The target is a GGDEF domain-containing protein from an Oscillospiraceae bacterium.

Target sequence: MEKFPAGRTEAGLSAIKRDLKEAPAEKGAYFCDYETFKSLYRTQARLLMRSGRAVAVALLWLLDAKGRALSGPAAAPVVRLLKRDILLSLRRSDTVAACGDARFIAILPLTDCRNAERAMQRIARRFEGDCGQGGIQIIYKLGPVEPLEKLNPGSACPAAYRRS

Starting nanobody, numbered sequentially along the chain: QVQLQESGGGLVQAGGSLRLSCAASGQTSRIYTMGWFRQAPGKEREFVALINFRLGSTYYADSVQGRFTISRDNAETTVYLQMNSLKPEDTAVYYCAADSWIVGGHPLAFDYWGQGTQVTVSS

The two are predicted to dock like this:
Amino acid sequence: MEKFPAGRTEAGLSAIKRDLKEAPAEKGAYFCDYETFKSLYRTQARLLMRSGRAVAVALLWLLDAKGRALSGPAAAPVVRLLKRDILLSLRRSDTVAACGDARFIAILPLTDCRNAERAMQRIARRFEGDCGQGGIQIIYKLGPVEPLEKLNPGSACPAAYRRS
Amino acid sequence: QVQLQESGGGLVQAGGSLRLSCAASGQTSRIYTMGWFRQAPGKEREFVALINFRLGSTYYADSVQGRFTISRDNAETTVYLQMNSLKPEDTAVYYCAADSWIVGGHPLAFDYWGQGTQVTVSS
């Protein structure tokens, strides 16, 4: 943790307010690193016990024609295209992170699984229309974010239930 | 972790019916999607039908819509494929597939697969 400079006890309240204000952002979902994403996911799960509002999580990734993972410098333009299509197809309240070379994960607040599926289908159609490279396949999976108090054997995240 | 066992395949005349079953065992409480795919000789594996346990929704390939019905046994993690008005072009090995997420009909989205059961429709 960085200490404040000598002669200052702490950031003033006006400085804190400025620090918390987000600069004007481009359209589309918020992009962050995977460590930040995991923290945001856990915050959503905690909030669900109070709000009861649906939150979805989705995973999207690319494969070549033979079903192999895309990787390396030759794949980079296609992966950037997918990233752009995901961010521009989702709402400003949605959060996205990369979680592999050609794999992204998203949190969709206030979104049930039916609406999350429609969003994934829309992204897939957009990407297929934008991608001029034949043989590239887009795959997605999705599910609900579960509240922490719903972590039980029949419905909970596997990690809460595992015996190891 | 999850094992899938198909049954119910066989030889049937065109216009006939068959019912396939797929029983899941192991860590089945976390399965959200089960479905059926098929593969004819020399062809790629193709989607037939799926059922999403969380949403209760079903999806069918265009080639089987109105003839095939997917259903589940709520007491067990077992799905069925009722195949009516069978045609010779339905001849294939039928595979059960399952996943712990809500997925569409792409075969590479499914983590668990059965061994397959042969369906042969004679003209």

All structures and binding changes here are computed predictions, not measurements.

The first step, R54V/I102Q, alters two binder loops. R54 in CDR2 rests on target P144 and forms a salt bridge with E146, while I102 in CDR3 lies against target C113 and L142. Swapped into the starting nanobody, the pair is predicted to impair binding severely. Q102 keeps those neighbours and a backbone hydrogen bond to L142, but V54 loses contact and the pose shifts. Either the lost bridge or a polar group in a hydrophobic spot could be responsible. The starting sequence remains the working design, which changes only when a step improves on it.

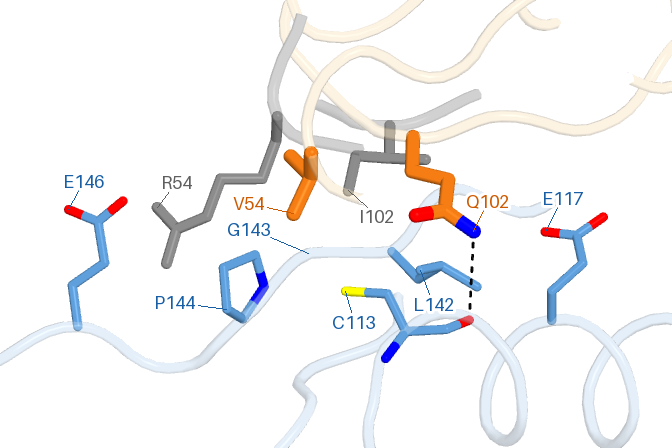
R54V/I102Q near target C113, L142, P144 and E146, with old side chains gray, new ones orange and target residues blue. Only one of the repeated predictions is pictured each time, with dashes for its possible hydrogen bonds; only those that persist from model to model count as bonds in the text.

W101Q/A109E replaces a CDR3 tryptophan touching target V57, K141 and L142, and an alanine whose backbone bonds to K141. The modelled hold becomes much looser. The binder docks differently, with Q101 at target K150 and L151 and E109 at target P158 and Y161. Losing the aromatic ring plausibly removes an anchor.

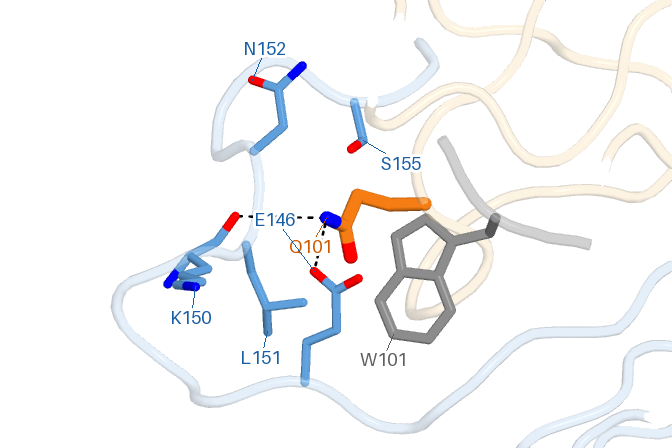
W101Q near target K150 and L151, with the old binder laid onto the new pose.

L55W/H106Y changes a CDR2 leucine beside target C113 and a CDR3 histidine that hydrogen-bonds to target Q137 and touches I139. Against the working design, predicted binding is worse. W55 spreads across target C113, R114 and E117, and Y106 makes a backbone bond to target I138. However, the pose shifts, breaking the links from binder R54 to target E146 and binder Y59 to target E117. The new contacts apparently fail to repay the losses.

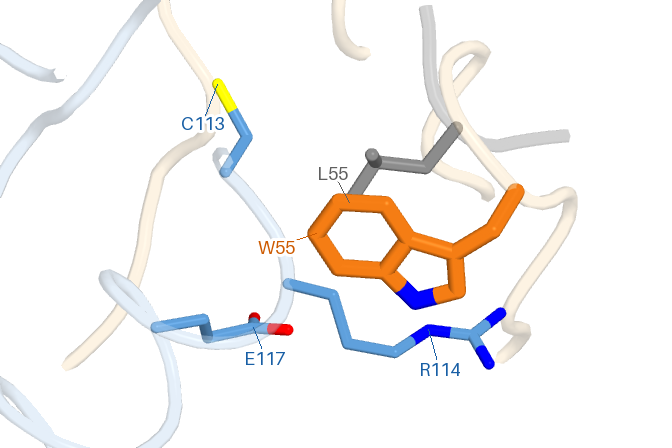
L55W beside target C113, R114 and E117.

D99S/S100G, in CDR3, removes an aspartate salt-bridged to target K141 and a serine with no stable contact. What this produces in the model is essentially unaltered binding. Neither new residue engages the target. The bridge seems dispensable, perhaps because binder D111 also pairs with K141. The pair is not kept.

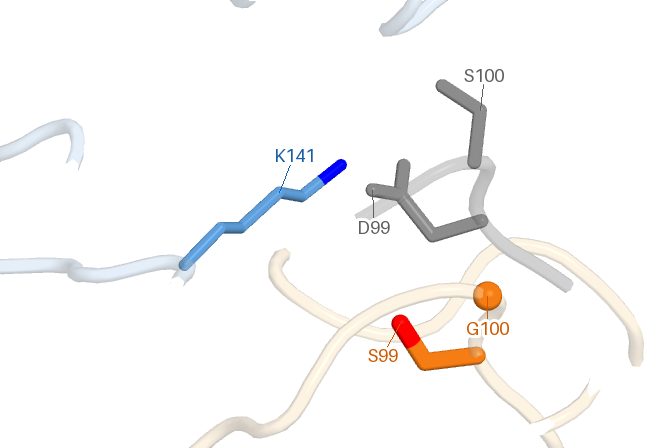
D99S/S100G near target K141.

L55I/G56D changes the leucine on target C113 and the adjacent CDR2 glycine, which has no lasting contact. In this variant the predicted interaction is strengthened, and both substitutions enter the working design. I55 touches target C113 and R114, and its backbone hydrogen-bonds to R114. D56 finds no steady partner, though its negative charge may complement that arginine. Either substitution could supply the gain.

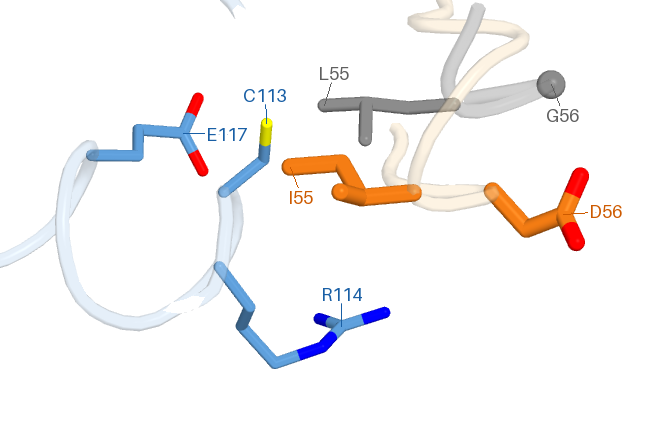
L55I/G56D beside target C113, R114 and E117.

Y32E/D99T replaces a CDR1 tyrosine lying on target P144 and the CDR3 aspartate 99, paired with target K141. If these are introduced, binding is expected to improve, so both are carried forward. Neither new residue holds the target, but binder R54, I102 and H106 gain packing against target C113, E117 and Q137, respectively. The benefit may be indirect, with the loops settling better despite losing a backbone bond from binder A109 to target K141.

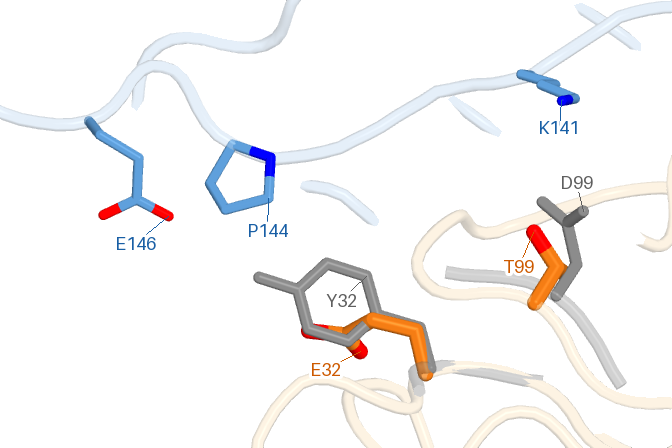
Y32E/D99T near target K141, P144 and E146.

I55L/L108A restores leucine where isoleucine now meets target C113, R114 and E117, and shortens a CDR3 leucine resting on target L63 and G67. The change boosts predicted binding and joins the working design. L55 retains the same partners and backbone bond, while A108 only grazes target W61 and L63. The contacts do not explain the gain, although they show that the bond to R114 does not require isoleucine.

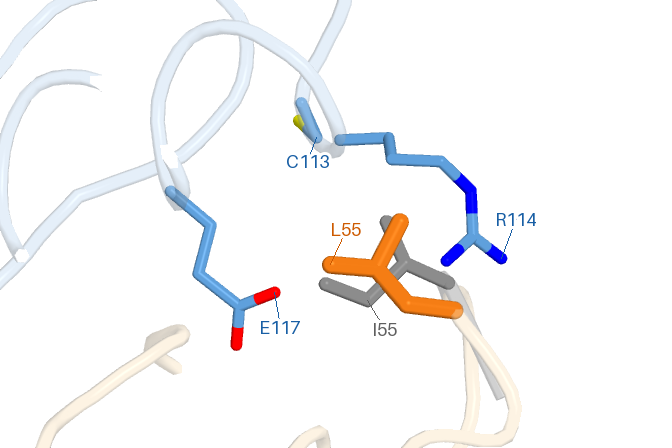
I55L beside target C113, R114 and E117.

L55M/A109N alters that leucine on the target helix and a CDR3 alanine skimming target I139, Y140 and K141. The computed hold is far looser. N109 leans on K141, but M55 and binder Y59 both stop packing against target E117. Flexible methionine may fit the helix less well than branched leucine, or asparagine may displace CDR3.

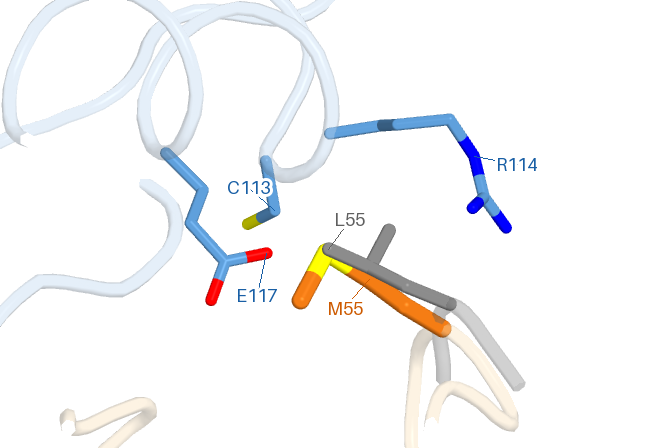
L55M beside target C113, R114 and E117.

L55W/V103I enlarges both the leucine against target C113, R114 and E117 and the CDR3 valine against target K141. Relative to the working design, predicted binding is far worse. No reliable pose emerges, so the new contacts are unknown. Crowding is plausible, and would fit the earlier setback involving W55.

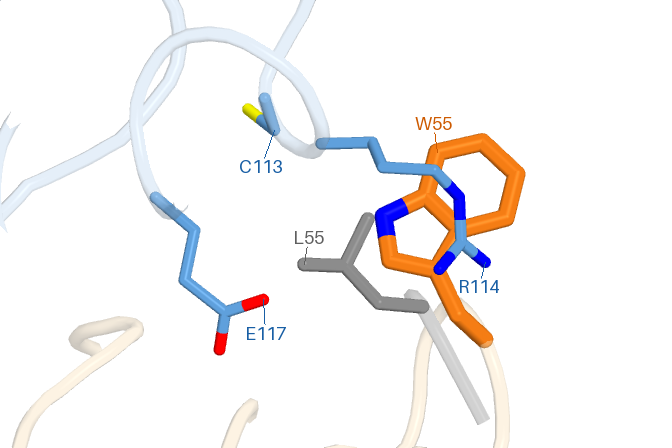
L55W near target C113, R114 and E117, with the variant laid onto the earlier design's pose.

R30Y/L55H changes a CDR1 arginine with no regular partner and the same helix-facing leucine. The predicted result is much weaker binding. Y30 reaches target C157, and binder N52 gains a hydrogen bond to target E117, while H55 keeps C113 and R114 but loses E117. A polar ring may be a poor replacement for leucine, though Y30 could share the blame.

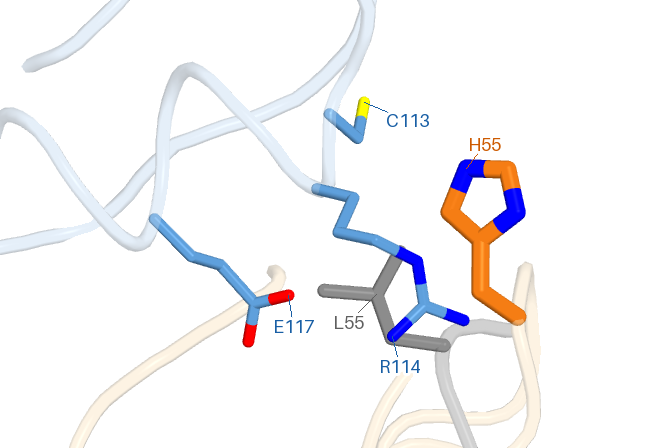
L55H beside target C113, R114 and E117.

Y59F/I102P alters a CDR2 tyrosine hydrogen-bonded to target E117 and Q121, and the isoleucine nestled among target C113, E117 and L142. In this variant the modelled interaction is greatly weakened, and the binder cannot be placed with confidence. Chemistry suggests two causes: phenylalanine lacks the tyrosine hydroxyl, and proline restricts the backbone and removes its amide hydrogen where it pairs with L142.

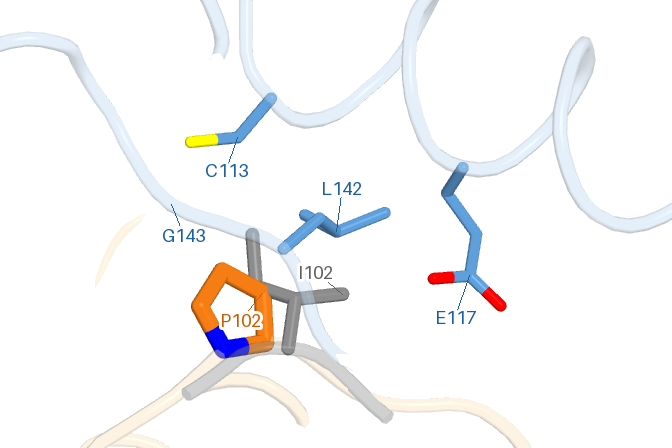
I102P near target C113, E117, L142 and G143.

I102V/V103F trims that isoleucine beside target L142 and puts a ring in place of the valine on target K141. With both introduced, binding is expected to weaken sharply. There is no trustworthy pose to inspect. Valine may underfill one site while phenylalanine overfills the next.

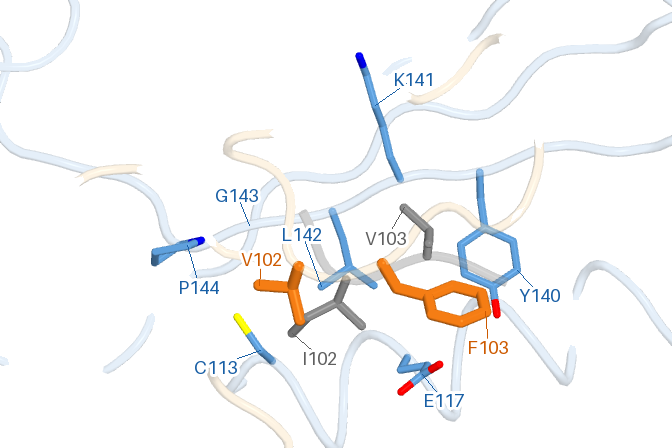
I102V/V103F near target C113, E117, K141 and L142.

I102V/D111T combines the same trimming, amid target C113, E117 and L142, with removal of the CDR3 aspartate still bridging to target K141. The pair severely impairs predicted binding. V102 keeps its backbone bond but no longer reaches C113, and T111 has no stable contact. With binder D99 already replaced, losing the remaining salt bridge to K141 may be especially costly.

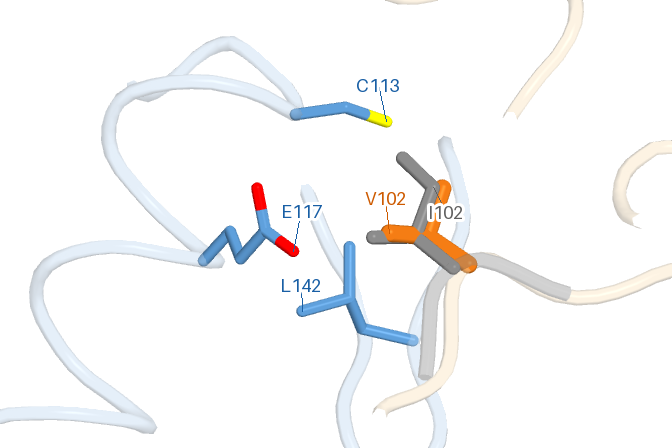
I102V among target C113, E117 and L142.

R54K/I102N replaces the arginine now lying on target C113 and P144, along with the isoleucine between the target's helix and strand. The predicted hold is much looser. K54 disengages despite keeping its charge. N102 hydrogen-bonds to target E117 but leaves C113, and binder Y59 loses its own bond to E117. The new polar contact seems a poor trade for hydrophobic packing.

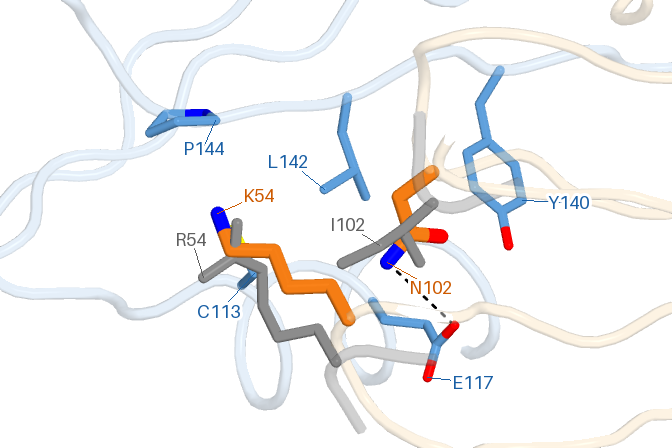
R54K/I102N near target C113, E117, L142 and P144.

L55Y/I102V changes two binder residues that both touch target C113 and E117. Compared with the working design, computed binding is far worse. Y55 bonds to the backbone of C113 but gives up E117, and V102 retains only target L142. Thinner packing on the helix is the likely cause. Every variant containing V102 fares badly, although none tests it alone.

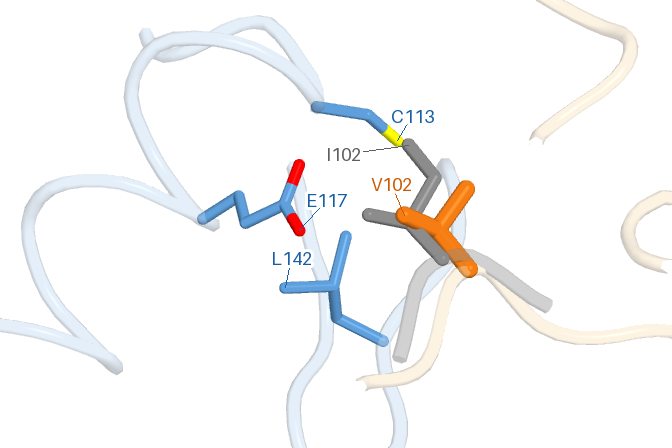
I102V beside target C113, E117 and L142.

S57G/D111N removes a CDR2 serine that brushes target E117 and neutralizes the aspartate paired with target K141. This produces much weaker predicted binding. G57 makes no lasting contact, and N111 only skims target K141 and S164. Because asparagine is close to aspartate in size, the result suggests that charge matters here, though glycine could also loosen CDR2.

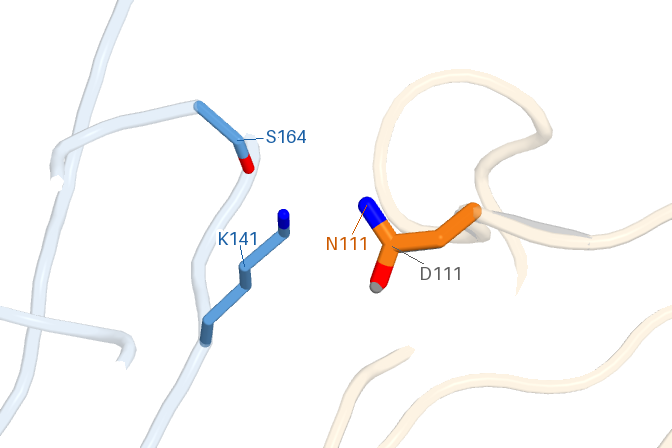
D111N near target K141 and S164, with the old binder laid onto the new pose.

V103Y/A108Y puts tyrosines in place of the CDR3 valine on target K141 and the alanine lightly touching target W61 and L63. In this variant the predicted interaction is greatly weakened. No dependable pose results. Excess bulk is a reasonable guess, consistent with the other enlargements at binder position 103 and the earlier gain when 108 is shortened.

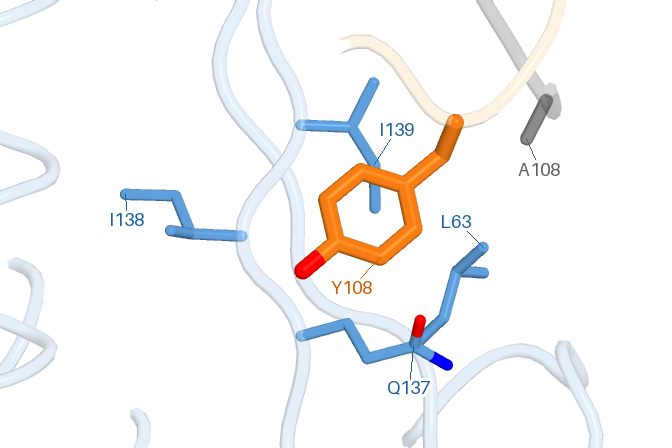
A108Y near target L63, Q137 and I139, with the variant laid onto the earlier design's pose.

The best design overall carries Y32E/G56D/D99T/L108A. It is predicted to bind far better than the starting nanobody, with a confidently modelled interface.

Final sequence: QVQLQESGGGLVQAGGSLRLSCAASGQTSRIETMGWFRQAPGKEREFVALINFRLDSTYYADSVQGRFTISRDNAETTVYLQMNSLKPEDTAVYYCAATSWIVGGHPAAFDYWGQGTQVTVSS

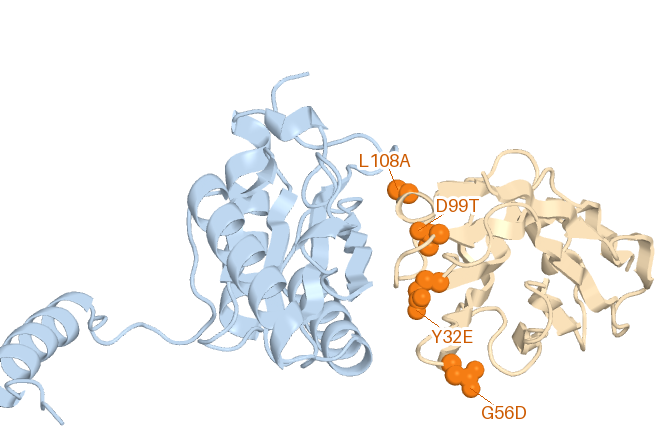
The final complex, with the target pale blue, the binder pale orange and side chains that differ from the start as orange spheres.

The predictions favor a binder that grips both the target helix bearing C113, R114, E117 and Q121 and the strand residues from Q137 to P144. On the helix, they favor leucine at binder position 55 and a hydrogen-bonding tyrosine at 59, with arginine at 54 spanning target C113 and P144. Isoleucine at binder 102 links the two surfaces, packing on the helix while its backbone pairs with target L142. Along the strand, the preferred binder residues are aromatic W101, compact V103, H106 for a hydrogen bond to target Q137, and acidic D111 for target K141. Acidic residues at binder 32 and 56, threonine at 99 and alanine at 108 accompany the gains without making firm contacts.

The predictions disfavor rings or methionine at binder 55, shorter or polar residues or proline at 102, added bulk at 103, and loss of the charge at 111. New contacts tend not to pay when they cost existing ones with target C113 or E117. Since all substitutions come in pairs, each single-position preference remains an inference.